# Editing a minibinder against ATPase inhibitor subunit zeta

The target was ATPase inhibitor subunit zeta from the Rhizobium/Agrobacterium group.

Target sequence: MADRDSRRRYLEKRYILDFAMLQKTRMRRDELLADWAAKRLGRHDLQAYLVELRLAGQADPGDDDVLQKVLADLLGKGVAPSEDQIRTMMNEMMFEAAEALELEASAAARHPDIDSSKASRS

Starting binder sequence: SIYRELLEKALEGYDEEFLEEVDEDLDELEEIAEGFKRAGSPYAALLEFRLEYIRDFVEAIRERRARRA

This is the structural model for those sequences.
Amino acid sequence: MADRDSRRRYLEKRYILDFAMLQKTRMRRDELLADWAAKRLGRHDLQAYLVELRLAGQADPGDDDVLQKVLADLLGKGVAPSEDQIRTMMNEMMFEAAEALELEASAAARHPDIDSSKASRS
Amino acid sequence: SIYRELLEKALEGYDEEFLEEVDEDLDELEEIAEGFKRAGSPYAALLEFRLEYIRDFVEAIRERRARRA
């Protein structure tokens, strides 16, 4: 019953196959990071910068490629904080993103439609 | 989902024992990924990529606790 195949399928289901919310949170974090970095860089093309960050983050696992991209860009403009400061900001932005998504989900659940009087017609 | 459980530990109540259990599960998945890698399966890269997302989130939870302690 609890053989290696069953254990593996459990772990895959828990951590690997149901990945959508972690991915959404990372995508929202990248938006926050791009906004912060674009302002420091003096870039007004936020969506283009966001695309650059997302492409940087696709090559290897983890945050390192995104961090190094942001760090290199900021160093080129002479406005970079330390690598550790950027990593700390990315981690806080991860939780800022998670909180925002959670509040949006909680608001949707309390008000499945915003119009509560409309809900009574069913 | 593991995302919501992790988020609860960041926002509502820090639980190191839970995080240690997650770490153990991730270690087991890394062993599984190494097996697929030795077999030449591209699935190993998918596993490693997603494991790193989860490890990053766990690390962020621990760092958040340390800064706010």

All structures and binding outcomes here were computed rather than measured.

## Variant 1

The first edit was E to A at position 63, where the binder's third helix hydrogen-bonded to target N91. Computed binding went up, and this variant became the template, the base for further edits. A63 only grazed N91, suggesting that the hydrogen bond had not repaid the cost of holding a flexible, charged side chain there.

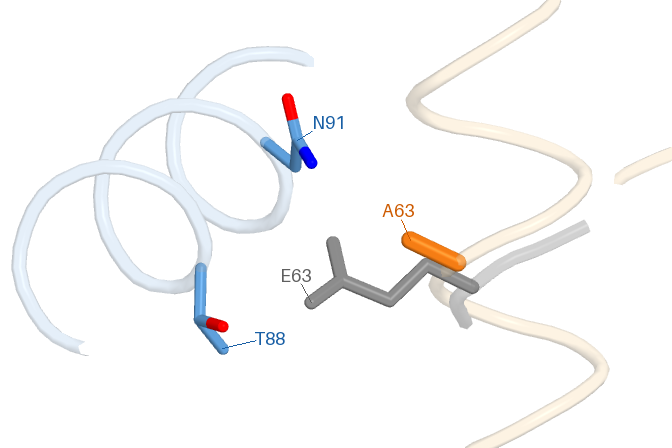
E to A at position 63 near target T88 and N91, with the old side chain gray, the new one orange and target residues blue. Only one of the repeated predictions is pictured each time, with dashes for its possible hydrogen bonds; some don't hold up in repeat predictions, and the text doesn't count them.

## Variant 2

In the first helix, I to Y at position 2 replaced a side chain resting against target R14 and Y15. The variant scored far below the template. It could not be placed reliably on the target; tyrosine's shape or its polar hydroxyl may have fitted poorly.

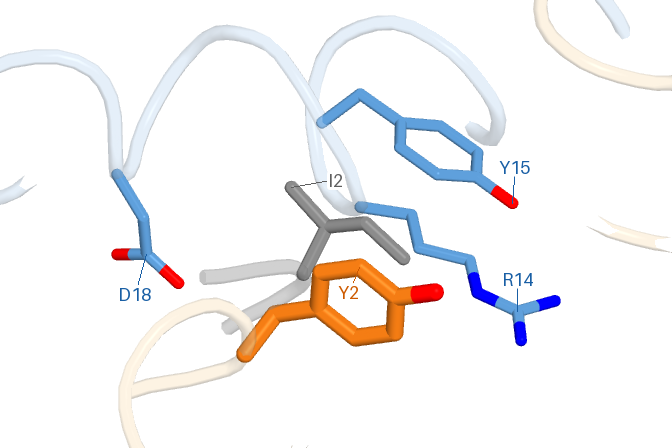
I to Y at position 2, beside target R14, Y15 and D18.

## Variant 3

D to F at position 25 came with R to E at position 50. Binder D25, in the second helix, had formed a salt bridge with target R7, hydrogen-bonded to Y15 and touched L11. Binder R50 had lain against target I16 and F19, hydrogen-bonding to the I16 backbone.

Computed binding fell sharply, and the template stayed. No dependable complex emerged. Either edit could have been responsible, since phenylalanine cannot form a salt bridge and charged glutamate cannot donate a hydrogen bond.

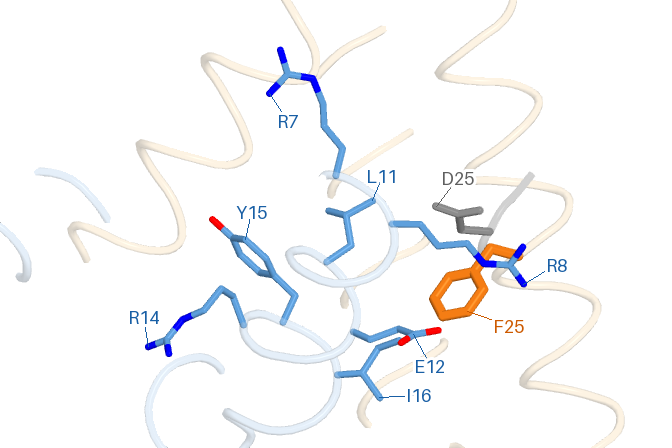
D to F at position 25, with target residues including R7, L11 and Y15.

## Variant 4

This variant combined I to W at position 2 with E to Y at position 5. The isoleucine had touched target R14 and Y15, and the glutamate had paired with R14's charge. The combination was computed to be strongly unfavorable and was dropped. Its placement was uncertain, perhaps because two large rings crowded R14 while a salt bridge disappeared.

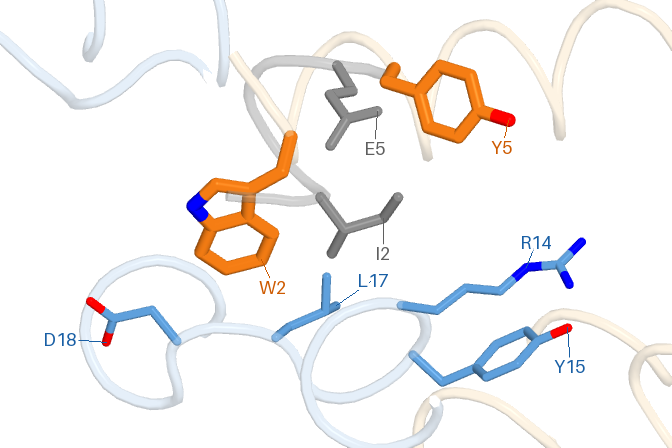
I to W at position 2 and E to Y at position 5, near target R14 and Y15.

## Variant 5

The third helix received E to I at position 52 and D to A at position 56. Binder E52 had leaned on target loop residues P61 and G62, while binder D56 hydrogen-bonded to the backbone of target D63.

The pair scored well below the template. I52 still met P61, but A56 made no lasting contact. The backbone bond may have been worth more than relieving the repulsion between the two aspartates, though neither edit was tested alone.

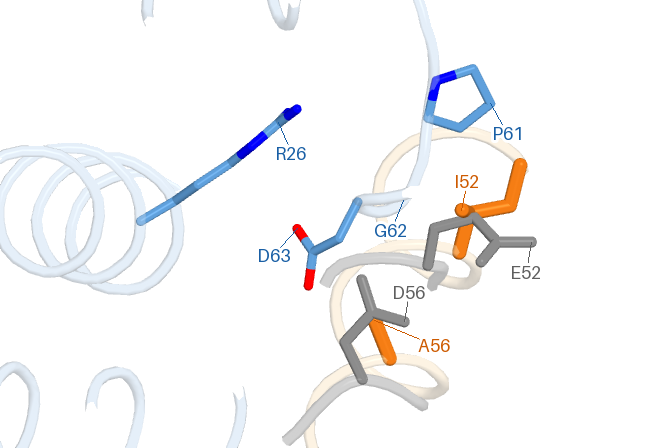
E to I at position 52 and D to A at position 56, with target R26, P61, G62 and D63.

## Variant 6

Y to E at position 43 was paired with I to T at position 54. The tyrosine had hydrogen-bonded to target E12, and the isoleucine had touched target Y15. Computed binding dropped steeply, so neither was kept. The modelled arrangement was unreliable, but an acid facing E12 and a smaller, polar neighbor for Y15 were both plausible costs.

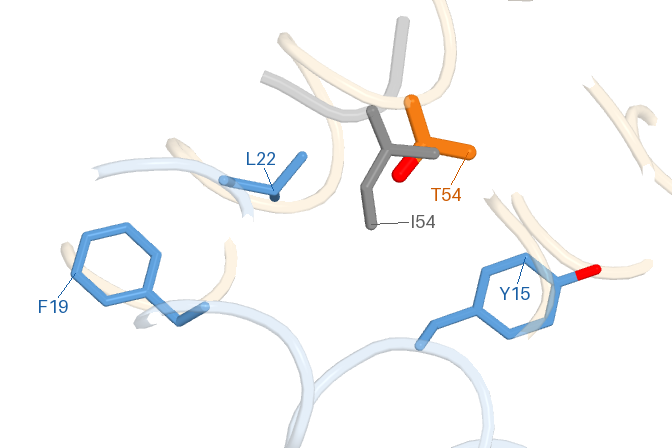
I to T at position 54, among target Y15, F19 and L22.

## Variant 7

Next came I to R at position 2, which had contacted target R14 and Y15, and E to T at position 52, which had contacted target P61 and G62. The variant scored far below the template and had no clear docking position. Repulsion between the new arginine and target R14 may have contributed.

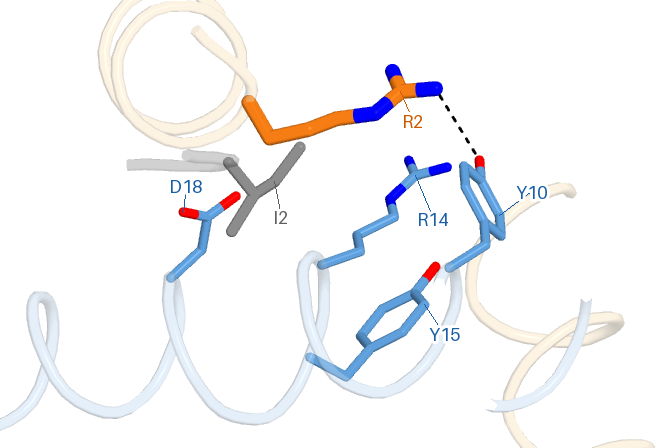
I to R at position 2, near target Y10, R14, Y15 and D18.

## Variant 8

The edits were Y to R at position 3 and V to A at position 22. Binder Y3 had nestled against target M21 and L22 and hydrogen-bonded to T25; binder V22 had touched target Y15. Together they were computed to be highly unfavorable and were discarded. The new contacts could not be trusted, although both edits probably reduced hydrophobic packing.

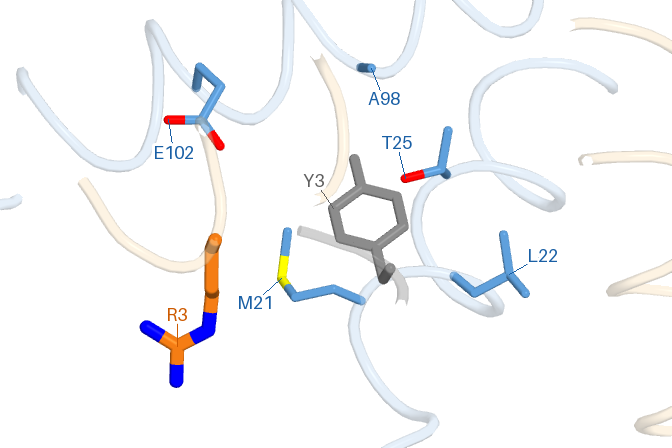
Y to R at position 3, laid onto the earlier design's pose near target M21, L22 and T25.

## Variant 9

I to F at position 2 accompanied I to L at position 32. The first isoleucine had touched target R14 and Y15, the second target R8. This variant scored above the template and replaced it.

Both new residues kept those partners, and F2 also reached target L22. Elsewhere, binder L29 gained target I16, while binder L7, E28 and Y53 lost packing against target A98, R7 and L22, respectively. The ring's longer reach may have helped, though the edits were not separated. The contrast with variant 2 suggested that tyrosine's hydroxyl had been the problem there.

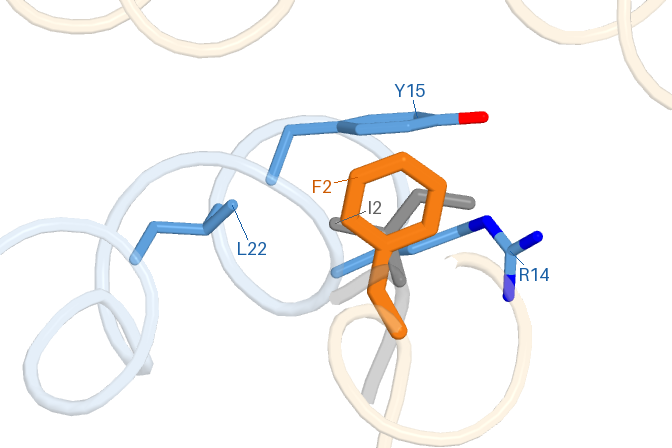
I to F at position 2, with target R14, Y15 and L22.

## Variant 10

A single edit, Y to L at position 3, replaced the ring that met target M21 and L22 and hydrogen-bonded to T25. Computed binding went far down, and the tyrosine stayed. No convincing complex formed in the prediction. Hydrophobicity alone was apparently insufficient here without tyrosine's reach, flat face or hydroxyl.

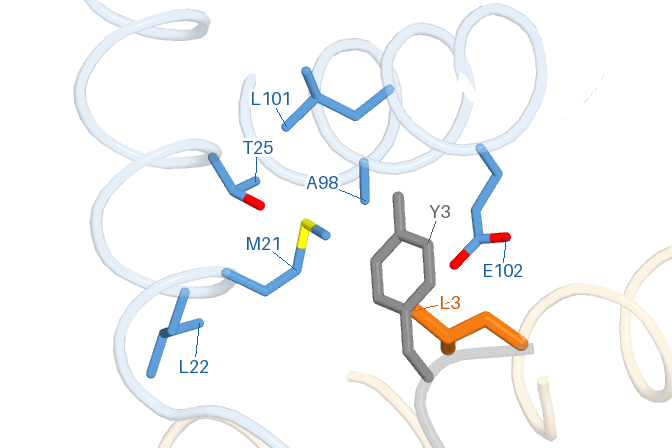
Y to L at position 3, with target residues including M21, L22 and T25.

## Variant 11

R to E at position 50 was combined with E to L at position 52. The arginine had engaged target F19 and I16, including its backbone, and the glutamate target P61 and G62. The result scored far below the template, with its binding geometry unresolved. Sharing the charge reversal with variant 3 made position 50 the likelier cause, without isolating it.

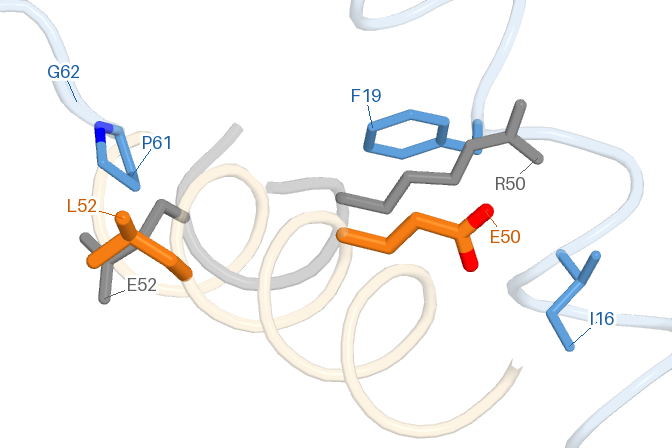
R to E at position 50 and E to L at position 52, with target I16, F19, P61 and G62.

## Variant 12

This variant carried L to I at position 26, next to target Y15, and F to R at position 57, whose ring had sat against target L22, M94 and F95. It was computed to be very unfavorable and was set aside. The prediction gave no firm placement; burying a charge in that hydrophobic patch was probably costly.

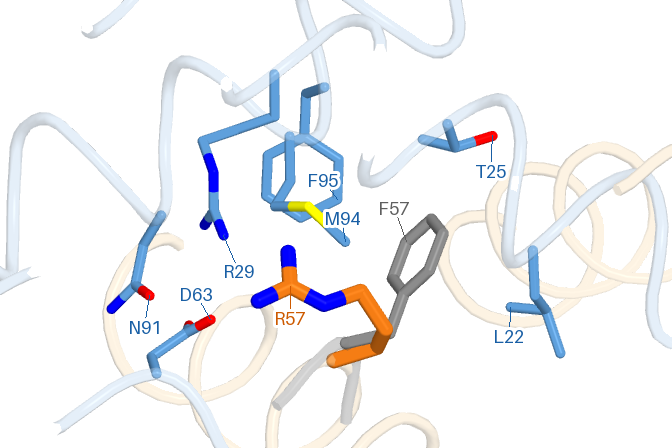
F to R at position 57, laid onto the earlier design's pose near target L22, M94 and F95.

## Variant 13

E to Q at position 28 came with D to E at position 56. Binder E28 had formed a salt bridge with target R7 and touched L11. In this template, binder D56 paired with target R26 as well as bonding to the D63 backbone.

Computed binding went down heavily, leaving the template unchanged. The complex was too uncertain to interpret. Even these conservative edits could have disrupted polar contacts, one by removing a charge and the other by displacing one.

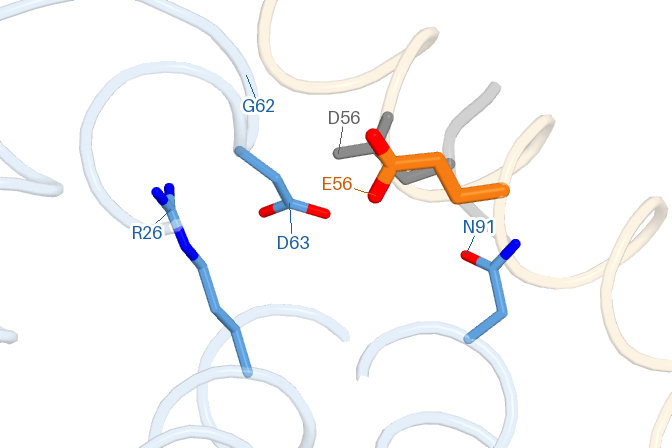
D to E at position 56, near target R26, G62, D63 and N91.

## Variant 14

The second helix received E to M at position 28 and L to Y at position 32. The glutamate had engaged target R7 and L11, and the leucine target R8. The variant landed far below the template and lacked a trustworthy orientation. Losing the R7 salt bridge or adding bulk beside R8 might have been responsible.

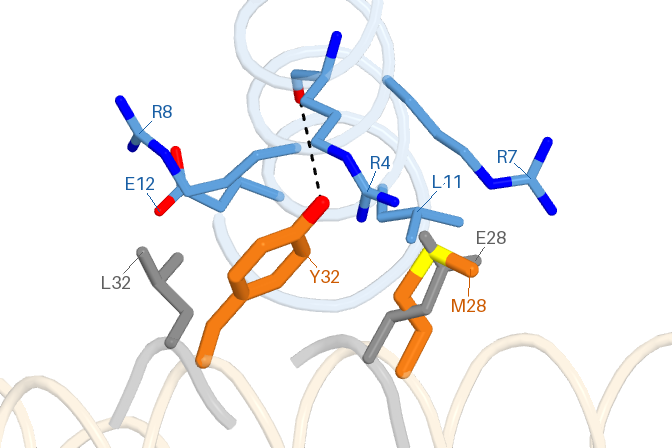
E to M at position 28 and L to Y at position 32, near target R7, R8 and L11.

## Variant 15

Y to R at position 43 changed the binder's hydrogen-bond partner for target E12. The edit was computed to be strongly unfavorable and was not kept.

R43 did form a salt bridge with E12, and binder L7 and E28 regained packing against target A98 and R7. However, binder F2 lost target L22, binder I54 lost target F19, and binder R50 lost its bond to the target I16 backbone. The new charge pair apparently could not offset these wider losses.

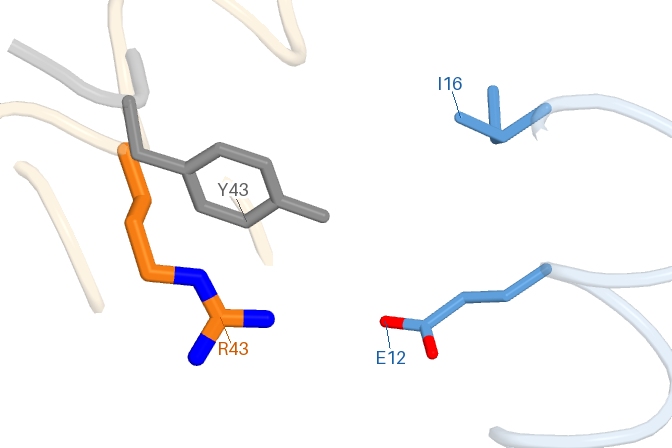
Y to R at position 43, with target E12 and I16.

## Variant 16

F to Y at position 36 was paired with E to A at position 52. The phenylalanine had rested on target R8, and the glutamate on target P61 and G62. Computed binding rose, making this the new template.

Y36 only brushed target R8 and E12, A52 kept P61, and binder Y53 lost target Q23. These contacts did not explain the gain, though removing an acid near target D60 and D63 may have eased repulsion.

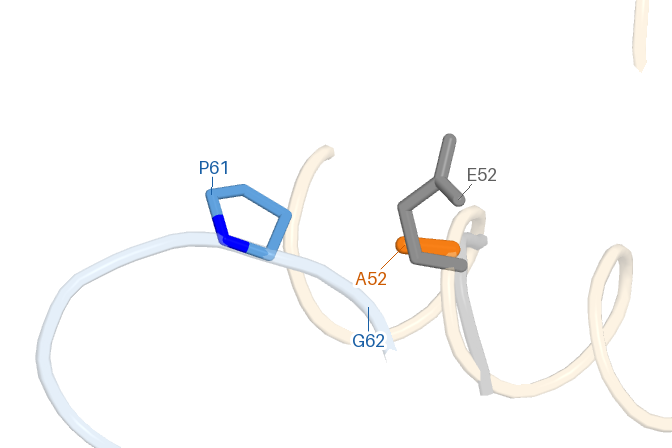
E to A at position 52, beside target P61 and G62.

## Variant 17

D to M at position 25 and E to W at position 28 replaced two acids that paired with target R7 and touched L11; the aspartate also hydrogen-bonded to target Y15. The variant scored far below the template. No credible docking was found, consistent with R7 needing acidic partners that hydrophobic bulk could not replace.

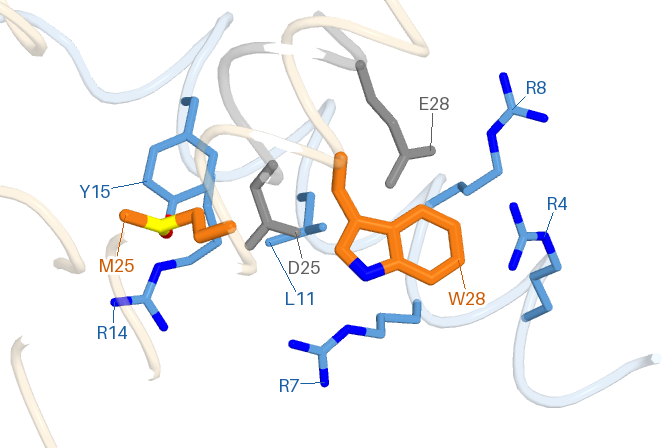
D to M at position 25 and E to W at position 28, near target R7, L11 and Y15.

## Variant 18

Here E to L at position 28 joined R to L at position 64. The old residues had formed salt bridges with target R7 and E92 and touched target L11 and F95, respectively. Computed binding fell a long way, and both edits were dropped. The interface was left undefined, possibly because the leucines gave up both charge pairs.

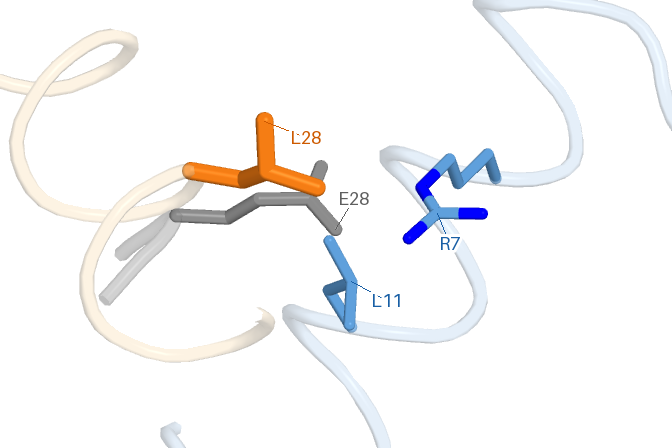
E to L at position 28, with target R7 and L11.

## Variant 19

L to I at position 32 restored the starting residue beside target R8, while Y to I at position 53 replaced a ring lying against target F19 and R26. The pair was computed to be favorable and became the template. Both isoleucines kept the same partners, so the contacts offered no clear explanation; a better fit of shape was one possibility.

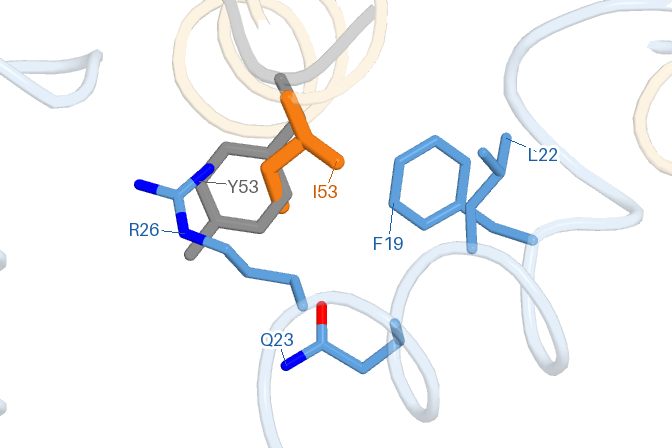
Y to I at position 53, among target F19, L22, Q23 and R26.

## The resulting design

Variant 19 was the best overall and scored far above the start, with a confidently predicted interface. It carried I to F at position 2, F to Y at position 36, E to A at position 52, Y to I at position 53 and E to A at position 63.

Final sequence: SFYRELLEKALEGYDEEFLEEVDEDLDELEEIAEGYKRAGSPYAALLEFRLAIIRDFVEAIRARRARRA

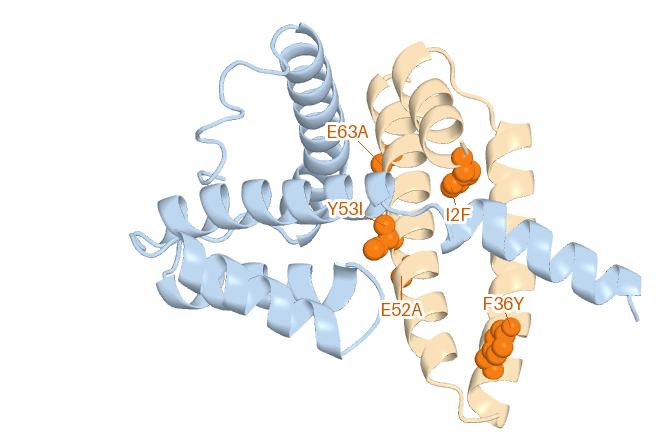
The final complex, with the target pale blue, the binder pale orange and side chains differing from the start as orange spheres.

## What this target wants from a binder

The predictions favored hydrophobic packing across all three binder helices: F2 against target R14, Y15 and L22; L26, L29 and I54 around target Y15; I53 on target F19; and F57 on target L22, M94 and F95. Single edits gave the clearest support to binder Y3 and Y43, which combined ring packing with hydrogen bonds to target T25 and E12.

They also favored keeping specific polar partners: acids at binder positions 25 and 28 for target R7, arginine at 50 for the target I16 backbone, and aspartate at 56 for target R26 and the D63 backbone. That evidence came from paired edits, so each residue's share remained uncertain. Alanine was preferred to glutamate at binder position 63 and was sufficient at 52.

The computed results argued against tyrosine at binder position 2, leucine at 3 and arginine at 43. Less directly, they warned against putting a charge at 57 or trading salt bridges for hydrophobic bulk.